Biochemist: The target is the THUMP domain of a probable tRNA sulfurtransferase from Halothermothrix orenii.

Target sequence: NQFIEKLKMVPGIVSLSPTAVCPLDFDSLKETSVKVLKDAINDYPATFKVETRRANKQFPYKSPEVSREIGAHLLRSINTPDHNILTVDVHNPRYTLKIEIRKKNIYVFTRS

Starting antibody Fv: VH: EVTLKESGPALVKPTQTLTLTCTFSGFSLTTAKDIIGWIRQPPGKALEWLANIAGDDRKHYNPSLKNRLTISKDTSKNQVVLTMTNMDPVDTATYYCAREDTDAFDVWGQGTMVTVSS VL: DIQMTQSPSSLSASVGDRVTITCLASEDIDITAAWYQQKPGKAPKLLIYAADTLQSGVPSRFSGSGSGTDYTLTISSLQPEDFATYYCQQSDYYPLTFGGGTKVEIK

This is the structural model for those sequences.
Amino acid sequence: NQFIEKLKMVPGIVSLSPTAVCPLDFDSLKETSVKVLKDAINDYPATFKVETRRANKQFPYKSPEVSREIGAHLLRSINTPDHNILTVDVHNPRYTLKIEIRKKNIYVFTRS
Amino acid sequence: EVTLKESGPALVKPTQTLTLTCTFSGFSLTTAKDIIGWIRQPPGKALEWLANIAGDDRKHYNPSLKNRLTISKDTSKNQVVLTMTNMDPVDTATYYCAREDTDAFDVWGQGTMVTVSS
Amino acid sequence: DIQMTQSPSSLSASVGDRVTITCLASEDIDITAAWYQQKPGKAPKLLIYAADTLQSGVPSRFSGSGSGTDYTLTISSLQPEDFATYYCQQSDYYPLTFGGGTKVEIK
Repeated sequence: NQFIEKLKMVPGIVSLSPTAVCPLDFDSLKETSVKVLKDAINDYPATFKVETRRANKQFPYKSPEVSREIGAHLLRSINTPDHNILTVDVHNPRYTLKIEIRKKNIYVFTRS
Repeated sequence: EVTLKESGPALVKPTQTLTLTCTFSGFSLTTAKDIIGWIRQPPGKALEWLANIAGDDRKHYNPSLKNRLTISKDTSKNQVVLTMTNMDPVDTATYYCAREDTDAFDVWGQGTMVTVSS
Repeated sequence: DIQMTQSPSSLSASVGDRVTITCLASEDIDITAAWYQQKPGKAPKLLIYAADTLQSGVPSRFSGSGSGTDYTLTISSLQPEDFATYYCQQSDYYPLTFGGGTKVEIK
């Protein structure tokens, strides 16, 4: 339906990737982060960084710690020698994986 | 009720190794959220963080003291142990263990004074 | 390392005065500021965590505020038992770091 497809093109509706939600634990965050970044990457080689905001100060990992550990996990899980070439670029990345740690859940999404 | 208590020698000679034990009760040190840290305070001076350990065995050390500190835990005894090598008179201080919760130390031990001298 | 610059280093005030102590972080610490009270010969006592949240059992005359790099502890009406040294602390980055302390003397 033409009207429905025009509504999907309204600015602000498709400006960000879908936001994934996961439980407040590091293993869930690792699994969700891999899925979100793999789904967002269109082409390799690709560059990325991880940005974490910890709104929930009861979460036991500090934001820089989360960014470092999740970044390393993404490299180990996605990168391959031959075709899924993924590298970190903290200054001008093609993809930014955003992690927002809230009171009840963690939200994970990409910006490009 | 959550309590922590430090134990160890009151007097240490230069170059010796200090071993301090933190005995705690009223909580378990079993998950990533369960964190005990060590803080020291030289007489008349400010507080200095030394190290921490979480229930999942994650550890962090003050890099200014890196190769001198070792932290470990024995959950069956409700103890955390801090070892500090090559003691020097400038290390004279009161040493505290404390529980970290929500980015703050909410329960402290009474502290133990360690004097380093010949 | 994140430096916490605490001011003043000491102050004298009368019972009933409003006292303000400030802490300036060398980098944004994302409201991970904590405030402690320490009386001579005693361990520190947590007053405020997460910049503005009062620890259980702490009198309501204590309050905290701030964001980014600038943090403040306020005692709205100083009491004789508030004679102590106060420390701020950041917990966003390792190593965890404390301010140099503010000694509050009651006239």

Structural biologist: All structures and outcomes here are computed predictions, with no experimental confirmation.

Biochemist: Numbering each chain sequentially, what does heavy-chain I35Y in CDR-H1 do?

Structural biologist: The predicted effect is strongly negative. Isoleucine only grazes target P60. With tyrosine, the antibody cannot be placed reliably, so the contacts leave the reason open.

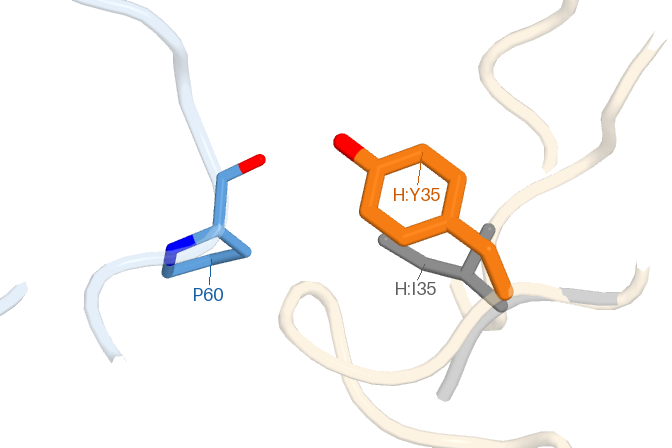
Heavy-chain I35Y near target P60, with the old side chain gray, the new one orange and target residues blue. Only one of the repeated predictions is pictured each time, with dashes for its possible hydrogen bonds; the discussion ignores those that don't recur across predictions.

Biochemist: What about heavy-chain A32R, in the same loop?

Structural biologist: The calculation heavily disfavors it. Alanine rests against target P60 and Y61. A long, charged arginine may suit those rings poorly, though its own contacts are uncertain.

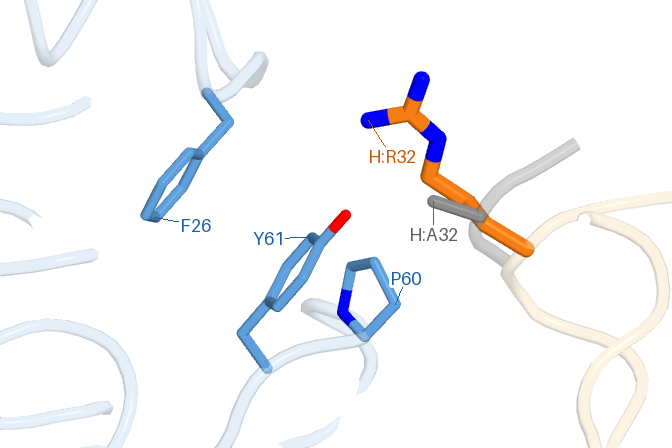
Heavy-chain A32R with target F26, P60 and Y61.

Biochemist: And heavy-chain A32P?

Structural biologist: Essentially neutral, so the parent stays. Compact proline keeps alanine's packing against target P60 and Y61, although heavy-chain R58 loses its salt bridge to target E65.

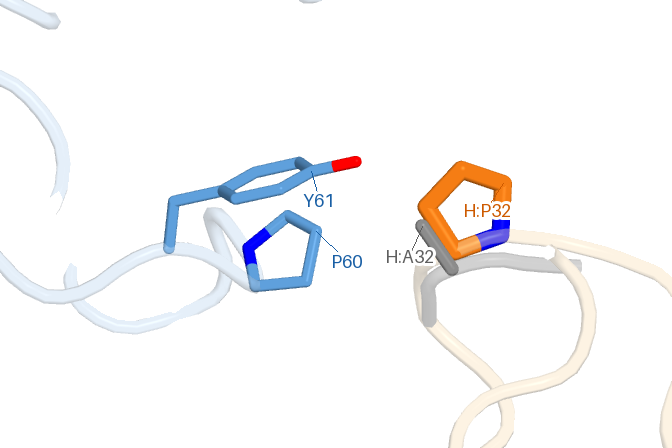
Heavy-chain A32P with target P60 and Y61.

Biochemist: How does heavy-chain A32K fare with light-chain S91D in CDR-L3?

Structural biologist: The pair is strongly disfavored. In the parent, the alanine meets target P60 and Y61, and the serine hydrogen-bonds to target K62. Aspartate might seem a natural partner for K62, but no dependable arrangement emerges, and either replacement could be responsible.

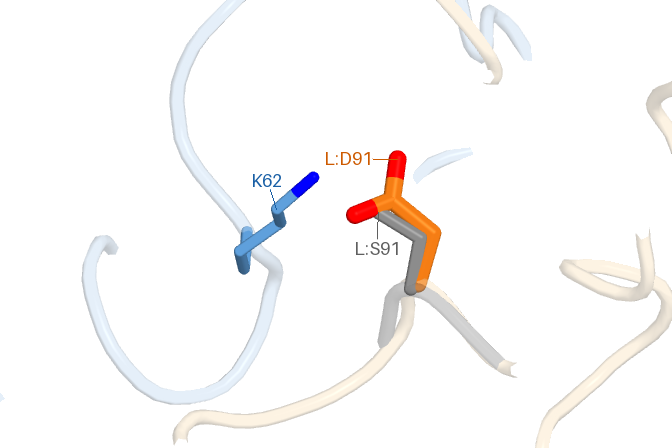
Light-chain S91D beside target K62.

Biochemist: What of heavy-chain K33D and H60Y, in CDR-H1 and CDR-H2?

Structural biologist: Their predicted effect is very negative. The lysine packs against target P60, and the histidine hydrogen-bonds to target E65. Reversing the charge or enlarging the ring may disturb these contacts, but the new geometry is unclear.

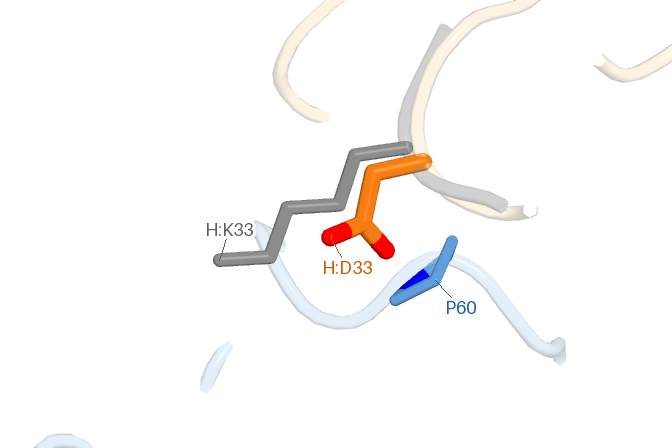
Heavy-chain K33D beside target P60.

Biochemist: Suppose heavy-chain A32I and I35L accompany light-chain S91D and Y94L?

Structural biologist: That candidate is sharply disfavored and has no trustworthy placement. The original heavy-chain residues lie by target P60, and the light-chain pair contacts target K62. With both patches altered, the cause cannot be isolated.

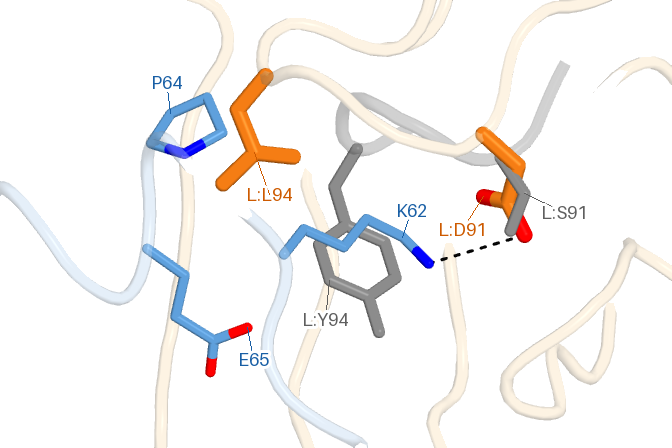
Light-chain S91D and Y94L with target K62, P64 and E65.

Biochemist: How about heavy-chain T102W in CDR-H3 with light-chain S91W?

Structural biologist: A large negative effect is predicted. The small threonine and serine contact target K57 and K62, respectively. Tryptophans might crowd those lysines, although no reliable structure confirms it.

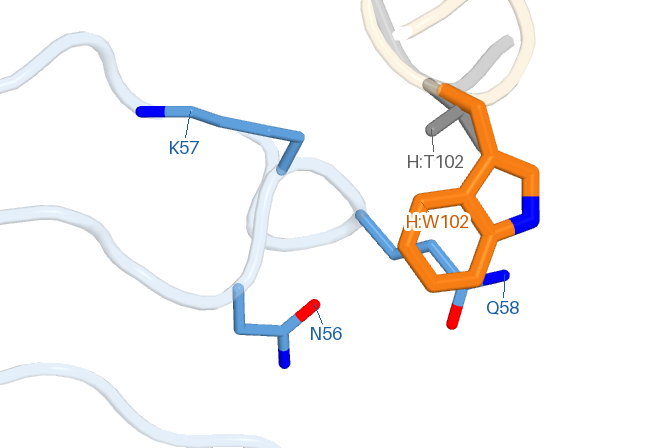
Heavy-chain T102W with target N56, K57 and Q58.

Biochemist: What happens with heavy-chain I35F and R58K plus light-chain T32R and Y94H?

Structural biologist: The calculation strongly disfavors them, leaving the complex uncertain. In the parent, heavy-chain R58 lies against target Y61 and pairs with target E65, which lysine may not reproduce. Light-chain T32, in CDR-L1, touches target K57, where arginine could be repelled. Neither explanation is tested separately.

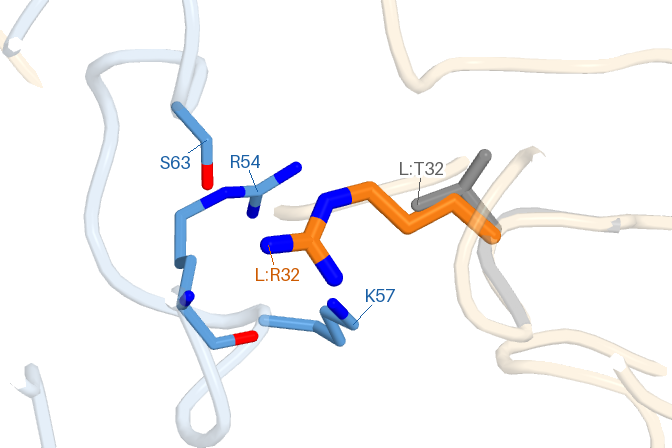
Light-chain T32R with target R54, K57 and S63.

Biochemist: And heavy-chain A32Y alone?

Structural biologist: Its predicted effect is negative, though less so than arginine's. Alanine's packing on target P60 and Y61 gives way to an uncertain placement. Since proline is tolerated, this position probably prefers compact side chains.

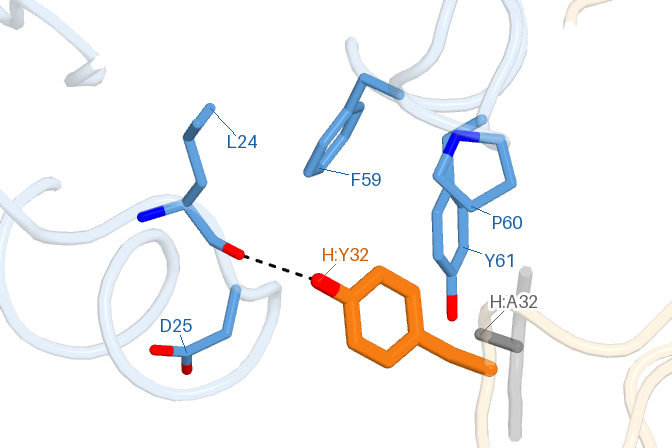
Heavy-chain A32Y with target L24, D25, F59, P60 and Y61.

Biochemist: What does heavy-chain D103N do in CDR-H3?

Structural biologist: It is heavily disfavored. Aspartate forms salt bridges with target R54 and K62. Asparagine is similar in size but neutral, and the antibody loses its defined position, suggesting that the charge matters.

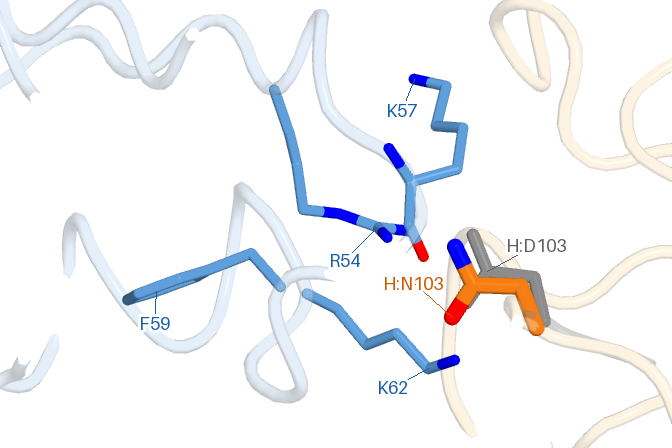
Heavy-chain D103N with target R54, K57, F59 and K62.

Biochemist: And light-chain Y94S, in CDR-L3?

Structural biologist: The prediction is strongly negative. Tyrosine lies against target K62, and serine is probably too small to supply that packing. Its contacts cannot be assigned.

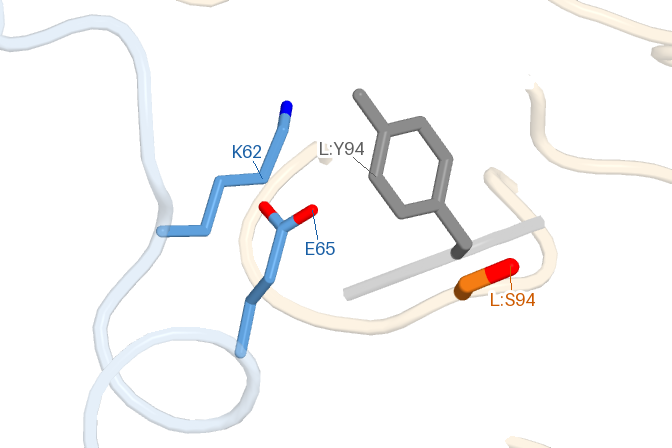
Light-chain Y94S with target K62 and E65.

Biochemist: How do heavy-chain A32P, I35Y and H60N fare with light-chain Y94F?

Structural biologist: The calculation strongly favors this candidate, which becomes the parent. Heavy-chain Y35 packs against target K62 and E65 and hydrogen-bonds to the latter. Heavy-chain N60 keeps histidine's hydrogen bond to target E65 and adds one to target R68, fitting an amide's ability to donate and accept. Light-chain F94 extends its packing from target K62 to P64 and E65 on the target helix, while heavy-chain P32 retains target P60.

Some contacts go: heavy-chain T102 with target K57, light-chain Y93 with target P64, and the backbone hydrogen bond from light-chain S91 to target K62. Alone, heavy-chain I35Y is strongly disfavored and A32P neutral, so the tyrosine apparently depends on its neighbors. No single replacement earns the credit.

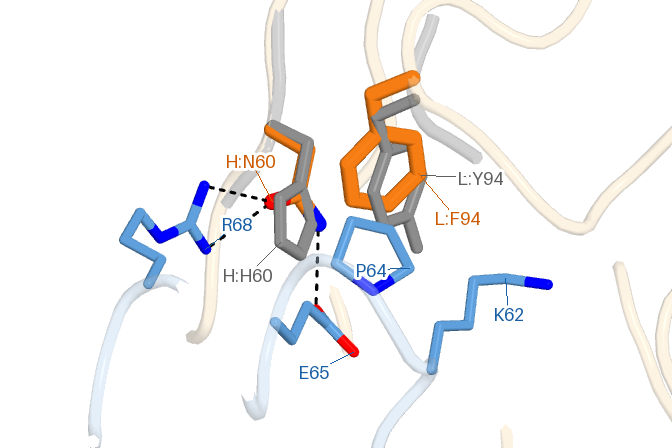
Light-chain Y94F and heavy-chain H60N with target K62, P64, E65 and R68.

Biochemist: On that parent, what does heavy-chain T102S do?

Structural biologist: The prediction hardly moves, and threonine stays. It only brushes target Q58, and serine makes no lasting contact, so the methyl group seems to contribute little.

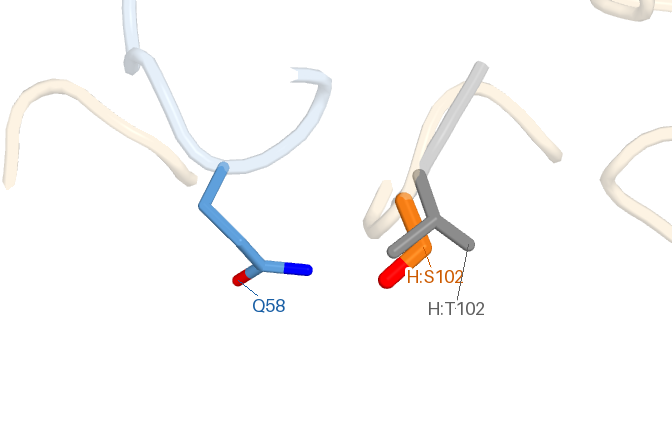
Heavy-chain T102S near target Q58.

Biochemist: What about heavy-chain R58H and K59Y, both in CDR-H2?

Structural biologist: Together they are strongly disfavored, with no dependable structure. The lysine merely skims target R68, whereas the arginine packs against target Y61 and bridges to target E65. Shorter, mostly neutral histidine may lose that bridge, though the tyrosine could also contribute.

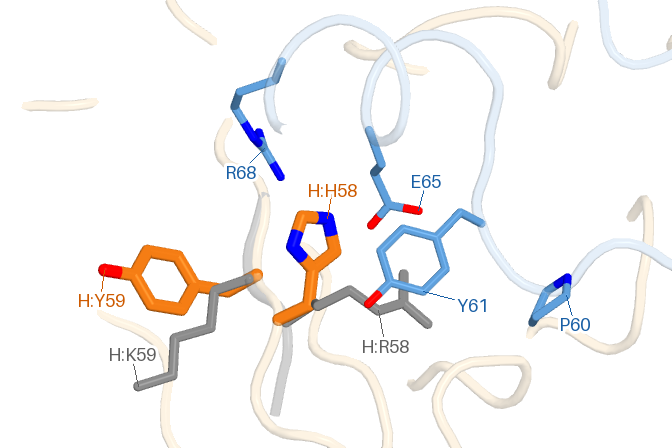
Heavy-chain R58H and K59Y with target P60, Y61, E65 and R68.

Biochemist: And heavy-chain P32A, T102I and D103N with light-chain F94Y?

Structural biologist: The predicted effect is very negative, and the new contacts are unclear. This again removes the charge paired with target R54 and K62, a plausible cause. It also reverses part of the favored combination and alters the residue near target Q58, so the causes remain mixed.

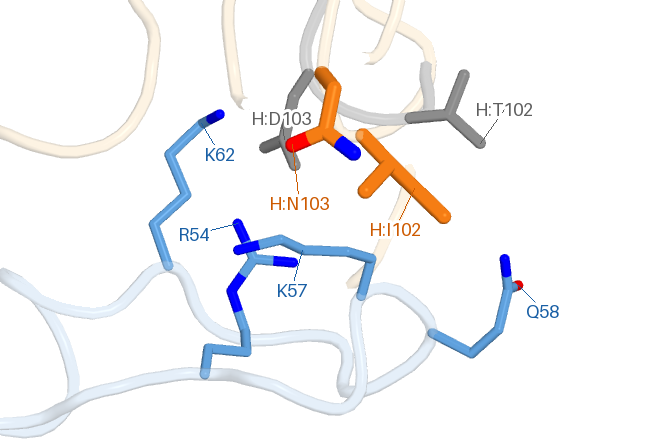
Heavy-chain D103N and T102I with target R54, K57, Q58 and K62.

Biochemist: What does light-chain I29K do in CDR-L1?

Structural biologist: Its predicted effect is positive, and it is carried forward. Isoleucine has no stable target contact, and lysine only grazes target R53, which hardly explains the gain. The benefit may be indirect: light-chain D28 and S91 gain backbone hydrogen bonds to target R53 and K62, respectively, and heavy-chain R58 gains packing on target E65. Light-chain D30, however, loses its salt bridge to target K57.

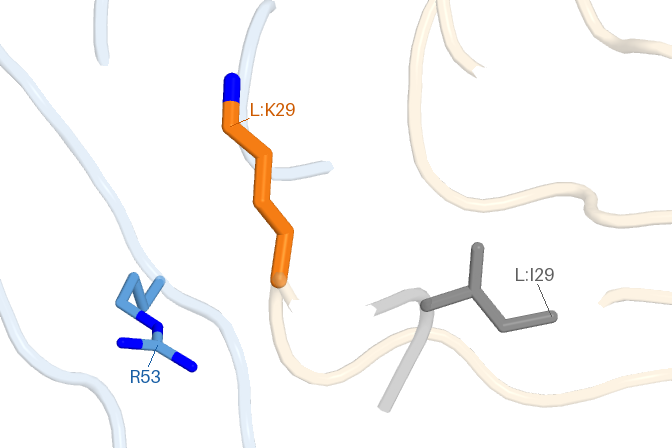
Light-chain I29K near target R53.

Biochemist: How about light-chain S91A and L96E, both in CDR-L3?

Structural biologist: The pair is favored by the calculation and joins the parent. Alanine gives up serine's side-chain hydrogen bond to target K62 but keeps the backbone one. Glutamate lightly touches that lysine, where leucine has no steady contact, while light-chain D28 loses its bond to target R53. Extra negative charge near target K62 may help, but neither replacement is assessed alone.

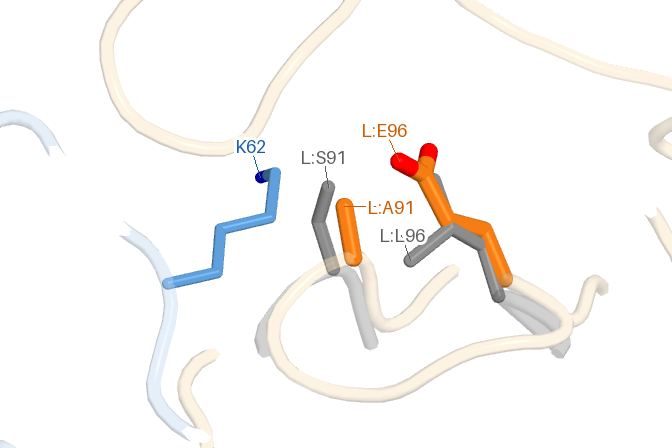
Light-chain S91A and L96E beside target K62.

Biochemist: What of heavy-chain K33Y, Y35D and N52E with light-chain F94R?

Structural biologist: The calculation heavily disfavors them, and the parent stands. In that parent, heavy-chain K33 meets target P60, and heavy-chain N52 brushes target K62. Heavy-chain Y35 and light-chain F94 both cover target K62 and E65. Trading those rings for charges probably sacrifices packing, though the candidate cannot be positioned with confidence.

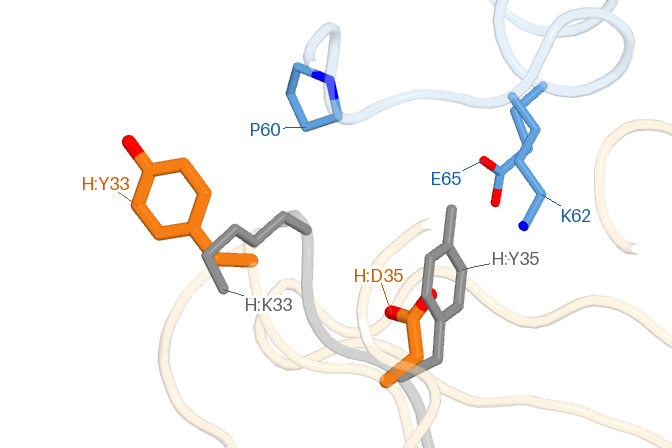
Heavy-chain K33Y and Y35D with target P60, K62 and E65.

Biochemist: Which design comes out best overall?

Structural biologist: The one carrying heavy-chain A32P, I35Y and H60N with light-chain I29K, S91A, Y94F and L96E. It is strongly favored over the start, and its interface is confidently predicted.

Its sequence: VH: EVTLKESGPALVKPTQTLTLTCTFSGFSLTTPKDYIGWIRQPPGKALEWLANIAGDDRKNYNPSLKNRLTISKDTSKNQVVLTMTNMDPVDTATYYCAREDTDAFDVWGQGTMVTVSS VL: DIQMTQSPSSLSASVGDRVTITCLASEDKDITAAWYQQKPGKAPKLLIYAADTLQSGVPSRFSGSGSGTDYTLTISSLQPEDFATYYCQQADYFPETFGGGTKVEIK

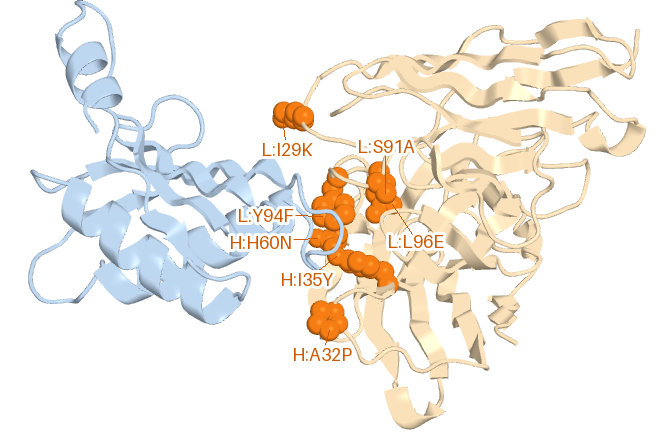
The whole final complex, with the target pale blue, the antibody pale orange and side chains that differ from the start as orange spheres.

Biochemist: So what does this target want from a binder?

Structural biologist: The predictions favor acidic residues facing its basic strand and loop. Heavy-chain D103 pairs with target R54 and K62, heavy-chain E100 with target K62, light-chain D92 with target R54 and K57, and light-chain D30 with target R53.

Along target P60 to R68, they favor close packing with well-placed polar groups. Compact heavy-chain P32 and neighboring K33 meet target P60. Aromatic heavy-chain Y35 and light-chain F94 cover target K62 and E65, and light-chain Y93 covers target S63 and P64. Heavy-chain D56 hydrogen-bonds to target Y61, positive heavy-chain R58 pairs with target E65, and heavy-chain N60 hydrogen-bonds to target E65 and R68.

The predictions argue against bulk at heavy-chain 32, neutralizing heavy-chain D103, and shrinking the ring at light-chain 94 to serine. They support heavy-chain Y35 only in company, so it is best kept together with heavy-chain P32 and N60 and light-chain F94.